# Side-chain replacements in a minibinder for a lipocalin-like protein

The target is a lipocalin-like domain-containing protein from Flavobacteriaceae.

Target sequence: MTHKLLYCLFCVLLVSCGSEDPETMIPYLEGYWEIKEVTLDDGSVKEFRVNTTIDYIEVTDREGFRKKLQPNLDGSFRTSNLVEYFKITVSEDSLQMHYATPYDEWTETVIHAEDSLIQVLNHDGKMYTYKKFRTFSSMQEKP

Starting binder sequence: MIVEELIDKLVESGMTKKDLKELIKKAYEKLKEKNPELALLYESYGFGGHASIEEQVEFLYNNVDNFSKDEDEKKEKFLKLLEEVLQ

Predicted starting complex, target first:
């Protein structure tokens, strides 16, 4: 009886493999991010295939900023002067990005981050999945 | 920056942050009535499903007239949209 209970506990921990050490997520936040899909709280998925804007993130230690960019066909970006600065906190099982602008403040919870993918859980229980944005210009710069 | 200039004018008129959020929401709904495709663009505009007040004003401003490159025309149309909503 106790042996089976231990196995069940072990299996539950393994099934939670989407839960990772939040500190390790910080280096993966930087880059150019394009929305891939939104998972609704009922499990249904909405995909985004054509995007007019992307998000650029820089991180230094536990601070950083995000800018919205509009890519051109030639690989350049259009942008405004709007910059959204954030501070990062890490708790036992989550990473939070705390934004403040002159007229707004909010918090975003990152539940997963790796080299090419970021997942953000919002307060409505929707999960926003972002993929790394690639341009022809960035690909052509490599030897 | 035009977005900050527009917000500053609204705040100088006595609007609270709550009033500004409501104004922005009403302006978005009015604009969407004219162009329903904006719903798809808006859903992806905020990061994690949240767009700041500044981002929302930027979205509205950039979508009040998708064909004009004249900043004075866009500003005038944006202010007219806000006037319509405030009535």
């Amino acid at each position: 009886m106790t042996h089976k209970l231990l196995y069940c506990l072990f299996c539950v921990l393994l099934v939670s493999c989407g839960s990772e050490d939040p500190e390790t997520m910080i280096p993966y936040l930087e880059g150019y991010w394009e929305i891939k899909e939104v998972t609704l709280d009922d499990g249904s998925v909405k995909e985004f295939r054509v995007n007019t804007t992307i998000d650029y993130i820089e991180v230094t230690d536990r601070e950083g900023f995000r800018k919205k960019l509009q890519p051109n066909l030639d690989g350049s970006f259009r942008t405004s002067n709007l910059v959204e600065y954030f501070k990062i906190t890490v708790s036992e099982d989550s990473l939070q990005m705390h934004y403040a602008t002159p007229y707004d403040e909010w918090t975003e919870t990152v539940i997963h981050a790796e080299d090419s993918l970021i997942q953000v859980l919002n307060h409505d229980g929707k999960m926003y999945t972002y993929k790394k944005f690639r341009t022809f210009s960035s690909m052509q710069e490599k030897p | 920056m035009i977005v900050e200039e527009l917000i500053d004018k609204l705040v100088e008129s006595g609007m609270t942050k709550k009033d500004l959020k409501e104004l922005i929401k009403k302006a978005y709904e009015k604009l969407k009535e004219k162009n329903p495709e904006l719903a798809l663009l808006y859903e992806s505009y905020g990061f994690g499903g949240h767009a700041s007040i500044e981002e929302q004003v930027e979205f509205l401003y950039n979508n009040v007239d998708n064909f004009s490159k004249d900043e004075d025309e866009k500003k005038e149309k944006f202010l007219k949209l806000l006037e319509e909503v405030l009535q």

All structures and binding effects are computed predictions, not measurements.

## Helices 3 and 4

The first variant has glutamine in place of Glu54, a helix 4 residue that rests against target Leu82 and Tyr103 and hydrogen-bonds to target Thr101 and the Tyr103 backbone. Carrying this replacement, the binder is predicted to be greatly impaired relative to the template (the best design so far, here the starting one). Gln54 keeps the packing but loses the hydrogen bonds. Since the side chains are similar in size, the carboxylate itself probably matters.

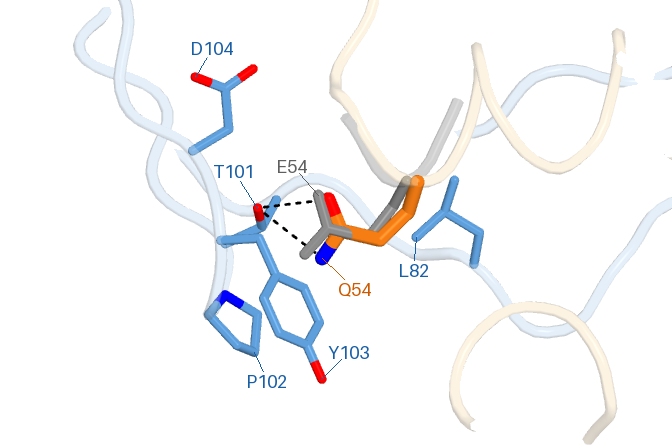
Glutamine (orange) in place of Glu54 (gray), with target Leu82, Thr101, Tyr103 and Asp104 (blue). Throughout, dashed lines are the polar contacts of just the one model drawn; only those that persist from model to model count as bonds in the text.

The next variant has alanine in place of Leu40, which grazes target Lys46 and Phe48 from helix 3, and isoleucine in place of the hydrogen-bonding Glu54. The pair is computed to be strongly unfavorable for binding. The binder cannot be placed reliably, so its new contacts are unknown. Loss of the carboxylate is a plausible cause, although Ala40 may contribute.

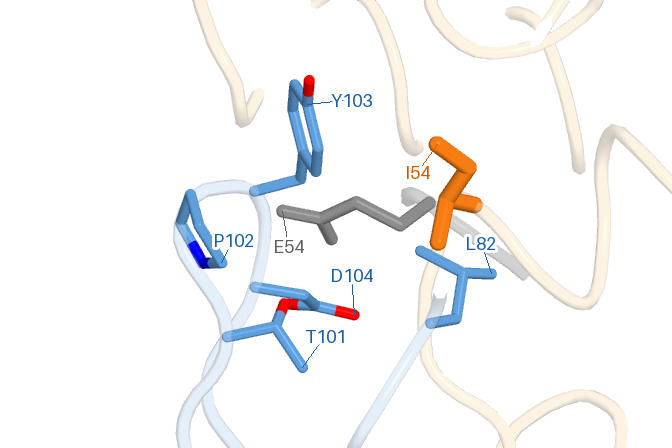
Isoleucine in place of Glu54, with target Leu82, Thr101 and Tyr103.

## Helix 1 and the loop between helices 3 and 4

Phenylalanine in place of Ile7, a helix 1 residue lying against target Tyr103, is expected to leave affinity about the same, and the template is kept. Phe7 meets the same tyrosine, apparently with no net gain from its ring. Elsewhere, binder His50 gains a hydrogen bond to target Tyr130, while binder Glu54 comes near the like-charged target Asp104.

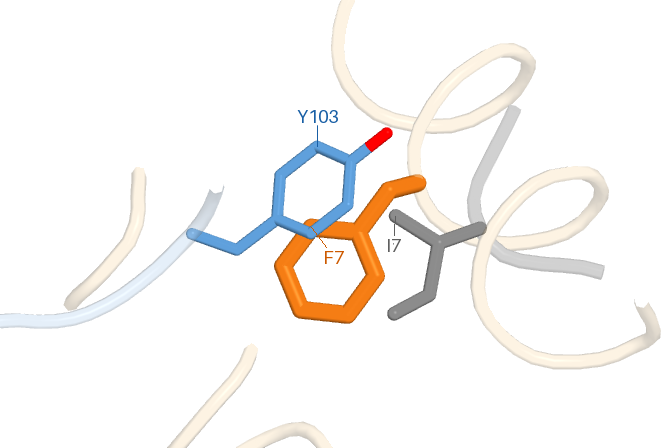
Phenylalanine in place of Ile7, with target Tyr103.

Serine in place of Gly48 alters a loop residue whose backbone hydrogen-bonds to target Tyr130. Following this replacement, the binder is predicted to bind about as tightly as the template, which stays. Ser48 has no persistent target contact, but binder His50 now bonds to Tyr130, which may compensate.

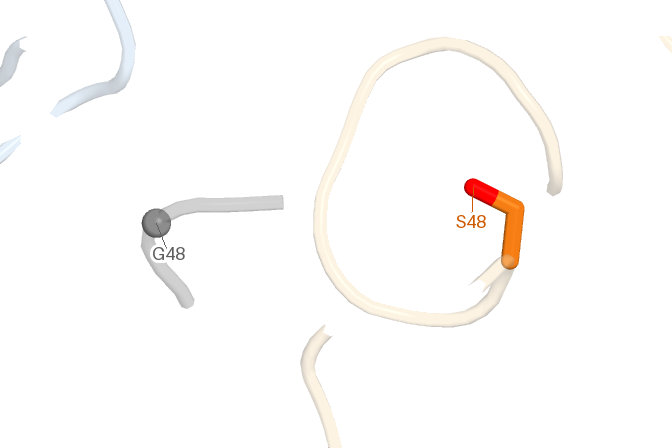
Serine in place of Gly48, with the earlier binder superposed on the new pose and no target residue near enough to draw.

Phenylalanine in place of His50 removes a loop side chain that hydrogen-bonds to target Asp104 and leans on target Trp106. Carrying it, the binder is essentially unchanged in modelled binding, and histidine is retained. Phe50 makes a backbone hydrogen bond with target Arg66 and settles among target Glu108, Val120, Asn122, Tyr128 and Tyr130. The new contacts seem worth about as much as the old.

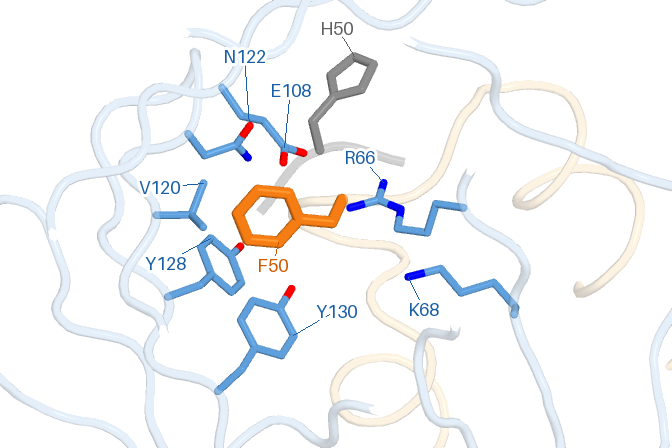
Phenylalanine in place of His50, with target Arg66, Glu108, Val120, Tyr128 and Tyr130.

## Target Tyr103 and the strand surface

Tryptophan in place of Glu54, the partner of target Thr101 and the Tyr103 backbone, is predicted to be highly unfavorable for binding. The ring still touches target Leu82 and Tyr103, and binder Leu40 gains packing against target Phe48, but the hydrogen bonds disappear. Together with the glutamine result, this suggests that packing cannot stand in for a charged acceptor here.

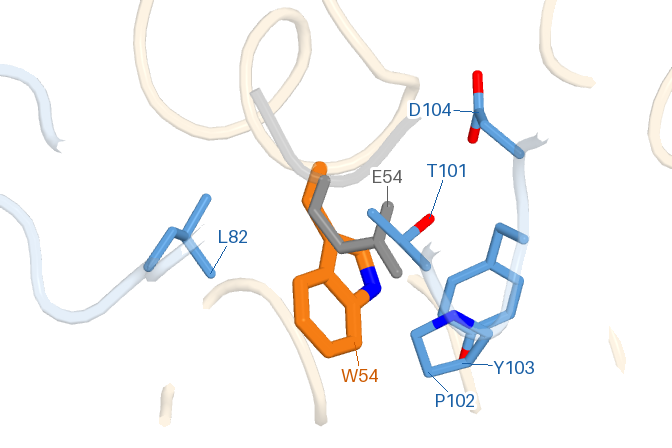
Tryptophan in place of Glu54, with target Leu82, Thr101 and Tyr103.

Leucine in place of Ile7, beside target Tyr103, is combined with glycine in place of Phe47, a loop residue contacting target Asp55, Ile57, Val120 and Tyr130. These replacements are expected to raise affinity, and the variant becomes the template. Leu7 stays against Tyr103, Gly47 makes no lasting contact, and binder His50 gains a hydrogen bond to target Tyr130. Glycine may let the loop settle more comfortably, or leucine may suit the helix better than the β-branched isoleucine; neither is tested alone.

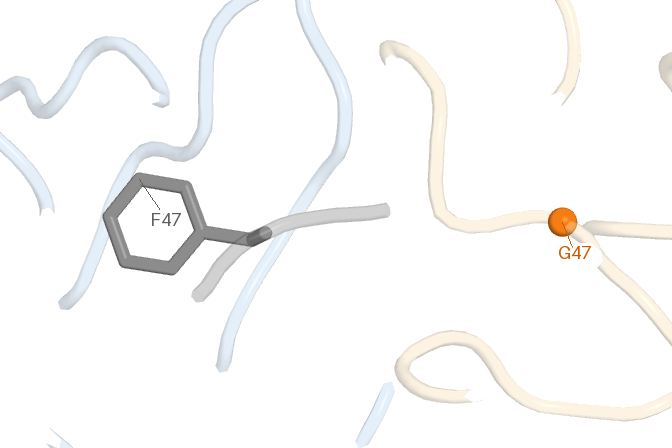
Glycine in place of Phe47, with the earlier binder overlaid on the new pose and no target residue within drawing range.

## Helix 3, the adjoining loop and their neighbors

Isoleucine in place of Leu41 changes a helix 3 residue at the fringe of the interface, near target Thr52. Following this replacement, the binder is predicted to bind less tightly than the template. Ile41 is equally peripheral, so the contacts do not explain the loss; β-branching within a helix is one possible cost.

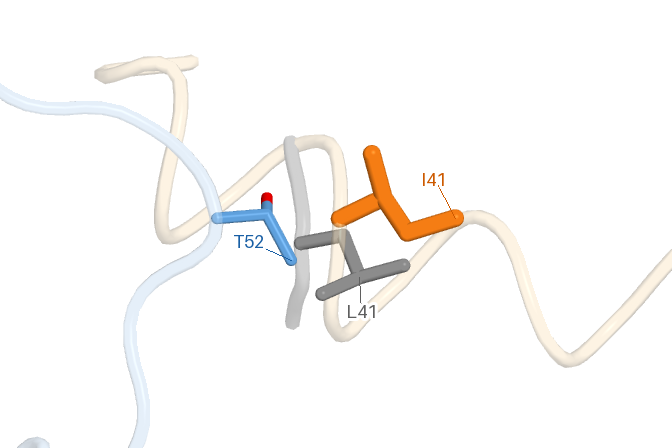
Isoleucine in place of Leu41, with target Thr52.

Another variant has aspartate in place of Leu7, which lies on target Tyr103, and glutamate in place of Gly46, which skims target Lys68. Carrying both, the binder is severely impaired in computed binding. Asp7 touches and hydrogen-bonds to Tyr103, Glu46 forms a salt bridge with target Lys126, and binder Gly48 gains backbone bonds to target Lys68 and Tyr130. Binder Val3 also reaches Tyr103, but binder Asp8 and Val11 lose their hold on it, and binder Glu43 leaves target Phe48. The new polar contacts may not repay the disturbance around these aromatic rings.

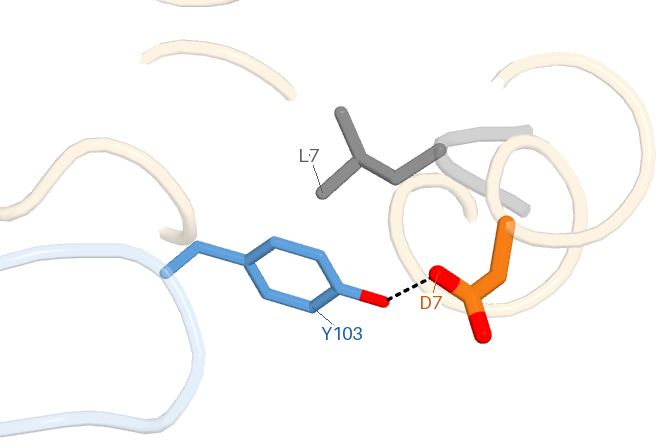
Aspartate in place of Leu7, with target Tyr103 and the earlier binder superposed on the new pose.

Lysine in place of Tyr45 removes a helix 3 residue that nestles against target Thr53 and Lys68 and makes a backbone hydrogen bond with the latter. The replacement is modelled as unfavorable for binding. Lys45 only brushes target Thr53, Lys68 and Gln70. A flexible, positive side chain is probably a poor substitute for a ring beside another lysine.

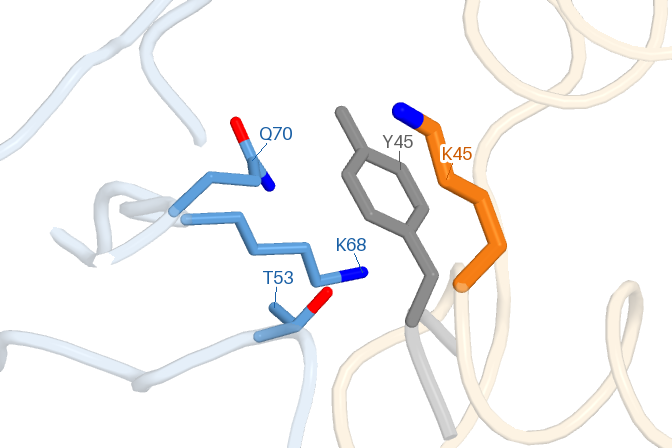
Lysine in place of Tyr45, with target Thr53, Lys68 and Gln70.

Serine in place of Ala51, a loop residue in faint contact with target Arg66, Lys68, Glu84, Asp104 and Trp106, is expected to lower affinity. The contacts stay the same and offer no explanation, although a hydroxyl shielded from water without gaining a partner could be costly.

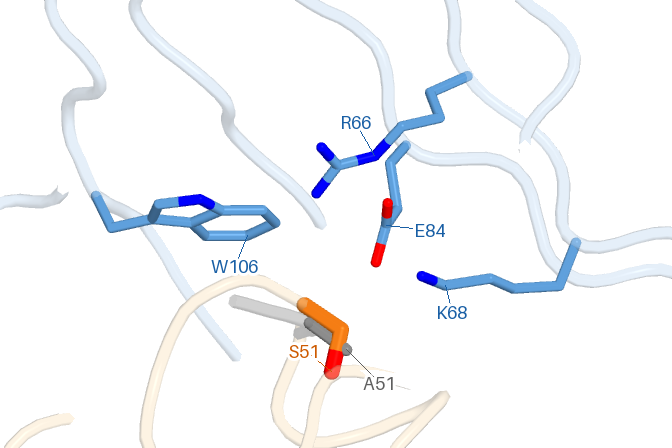
Serine in place of Ala51, with target Arg66, Lys68, Glu84 and Trp106.

Phenylalanine in place of Leu20, which just reaches target Tyr103 from helix 2, accompanies serine in place of Gly48, now loosely adjacent to target Asp124, Lys126 and Tyr128. Following these replacements, predicted binding is about as tight as the template's, and neither is kept. Phe20 has no stable contact, and Ser48 grazes Lys126. Binder Glu43 leaves target Lys46 and Phe48 for a salt bridge with Lys126, and binder Gly46 gains a backbone bond to target Tyr128. Gains and losses may cancel.

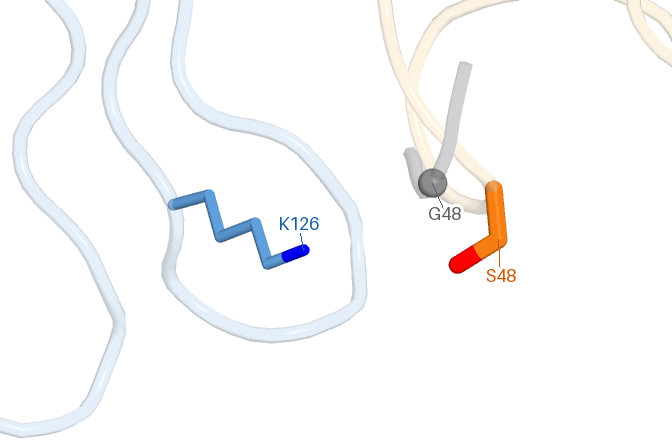
Serine in place of Gly48, with target Lys126.

Alanine in place of Leu7 and phenylalanine in place of Tyr45 alter the residues facing target Tyr103 and target Thr53 and Lys68, respectively. Carrying the pair, the binder is predicted to be much weaker than the template. Ala7 still meets Tyr103, and binder Lys21 reaches target Asp104, but Phe45 keeps only the Thr53 contact. The smaller surface at position 7, the missing hydroxyl at position 45, or both may be responsible.

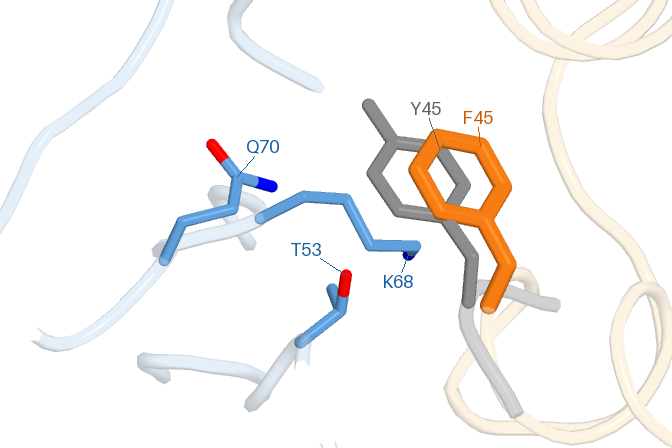
Phenylalanine in place of Tyr45, with target Thr53, Lys68 and Gln70.

## Around target Lys68 and Glu84

Asparagine in place of Glu55 changes a helix 4 residue that sits against target Lys68, Leu82 and the like-charged Glu84. The replacement is computed to be favorable for binding and joins the template. Asn55 remains against Leu82 and hydrogen-bonds to Glu84. Binder His50 also gains a backbone bond with target Trp106, and binder Glu58 a hydrogen bond to target Ser80. The likely benefit is that a neutral amide donates a hydrogen bond where carboxylates had repelled each other.

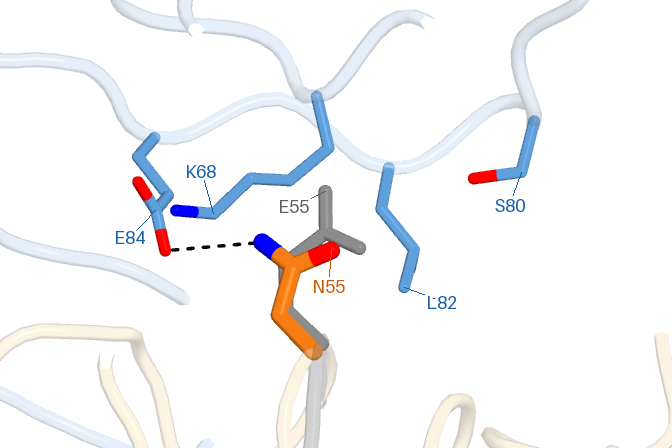
Asparagine in place of Glu55, with target Lys68, Ser80, Leu82 and Glu84.

Phenylalanine in place of Gly46, which skims target Tyr128, comes with leucine in place of Ala51, loosely surrounded by target Arg66, Lys68, Glu84, Asp104 and Trp106. Together they are expected to reduce affinity. Phe46 finds no consistent partner, while Leu51 presses against Lys68, with which binder Tyr45 loses its packing and backbone bond. Binder His50 trades a hydrogen bond to Arg66 for one to Asp104 and packing against Trp106. Added bulk may displace useful contacts, though neither replacement is isolated.

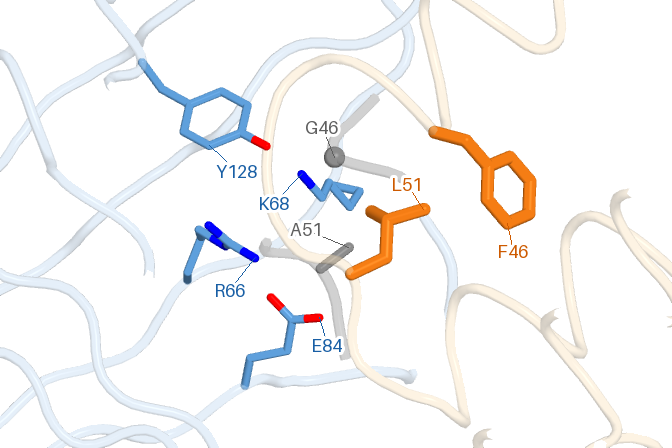
Leucine in place of Ala51 and phenylalanine in place of Gly46, with target Arg66, Lys68, Glu84 and Tyr128.

## Helix 2 and the surface near target Phe48

The next variant has proline in place of Lys17, which lies against target Tyr103 from helix 2, and valine in place of Leu40, marginally in contact with target Lys46 and Phe48. Following these replacements, the binder is predicted to bind more tightly, and it becomes the template. Pro17 only grazes target Tyr103 and Asp104, whereas Val40 and binder Glu43 now rest on Phe48. Binder Glu4 gains a hydrogen bond to target Asn81 and packing against target Leu82. Lost are the salt bridge from Glu43 to Lys46 and the backbone-mediated bonds from binder Ile53 to Asp104 and binder Glu54 to Tyr103. Better packing may outweigh these losses, but the credit cannot be divided between the replacements.

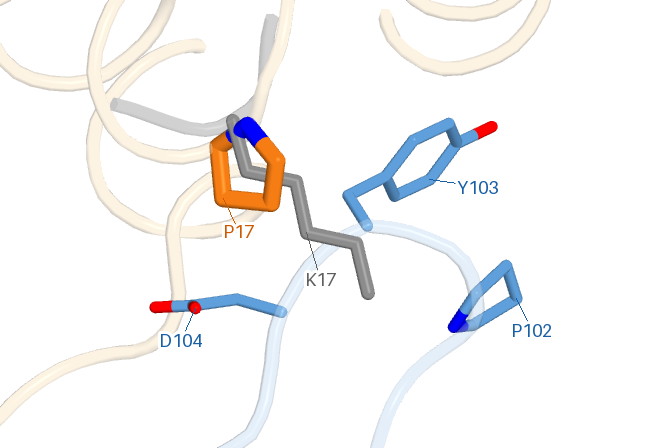
Proline in place of Lys17, with target Pro102, Tyr103 and Asp104.

Methionine in place of Gly49 adds a side chain where the loop lightly touches target Trp106, Asn122 and His123. Carrying it, the binder is impaired in modelled binding relative to the template. Met49 lies against target Val38 and Tyr128, but binder Val40 leaves target Phe48. Binder Glu43 switches from target Lys126 to Lys46, and a binder His50 hydrogen bond moves from target Arg66 to Lys68. Glycine may permit a loop shape that methionine cannot easily adopt.

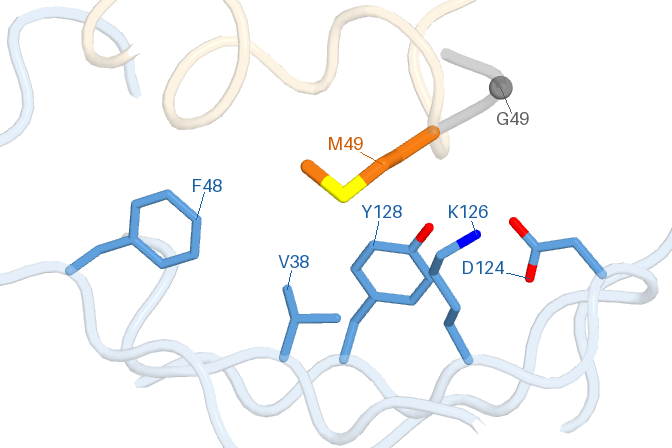
Methionine in place of Gly49, with target Val38, Phe48, Lys126 and Tyr128 and the earlier binder overlaid on the new pose.

Aspartate in place of Glu43, which contacts target Phe48 and pairs with target Lys126, is combined with phenylalanine in place of Gly47, at the edge of target Lys126 and Tyr128. The combination is predicted to be unfavorable for binding. Both new residues touch Phe48, and Asp43 forms a salt bridge with target Lys46. However, binder Val40 loses Phe48, binder Glu4 its bond to target Asn81, and binder His50 its backbone bond with target Trp106. The ring may compete with Val40, or the shorter acid may shift helix 3.

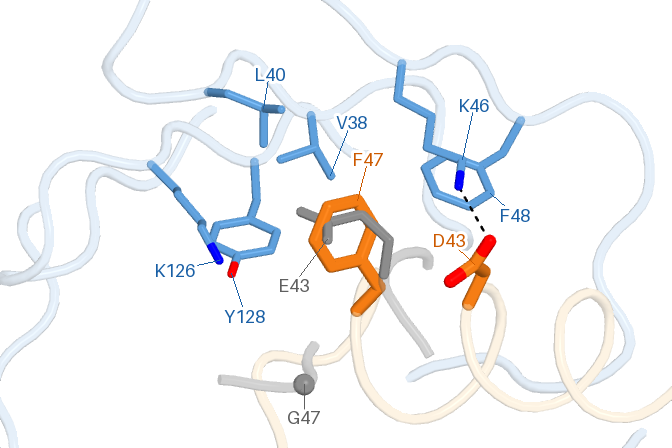
Aspartate in place of Glu43 and phenylalanine in place of Gly47, with target Lys46, Phe48, Lys126 and Tyr128.

## The interface as a whole

The best design carries leucine in place of Ile7, proline in place of Lys17, valine in place of Leu40, glycine in place of Phe47 and asparagine in place of Glu55. Its predicted binding is far better than that of the starting design, and its interface is modelled with confidence.

Final binder sequence: MIVEELLDKLVESGMTPKDLKELIKKAYEKLKEKNPELAVLYESYGGGGHASIENQVEFLYNNVDNFSKDEDEKKEKFLKLLEEVLQ

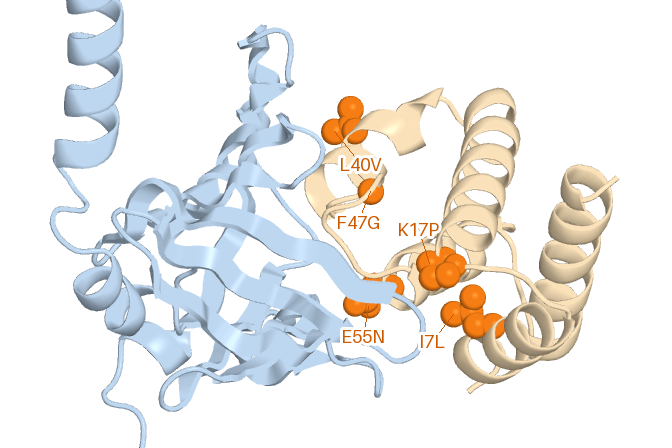
The final complex, with the target pale blue, the binder pale orange and side chains that differ from the start as orange spheres.

On binder helix 4, the predictions favor glutamate at position 54, hydrogen-bonded to target Thr101, and a neutral donor such as asparagine at position 55, opposite target Glu84. They favor surrounding target Tyr103 with binder Leu7, Asp8 and Val11, with a sizeable hydrophobic residue the likely preference at position 7. On helix 3, they favor Tyr45 against target Thr53 and Lys68, and Val40, Glu43 and Ser44 around target Phe48, although the latter group is not tested residue by residue. In the loop, binder His50 bonds to target Arg66, Glu108 and Tyr130, though phenylalanine does about as well in the starting design.

The predictions also favor keeping that loop small, with glycine at positions 46, 47 and 49 and alanine at 51, while tolerating serine at 48; the evidence for 46 and 47 comes only from paired replacements. They argue against removing the Glu54 carboxylate, an acid at position 55, lysine at 45, isoleucine at 41, and loop bulk that gains contacts of its own at the expense of its neighbors'.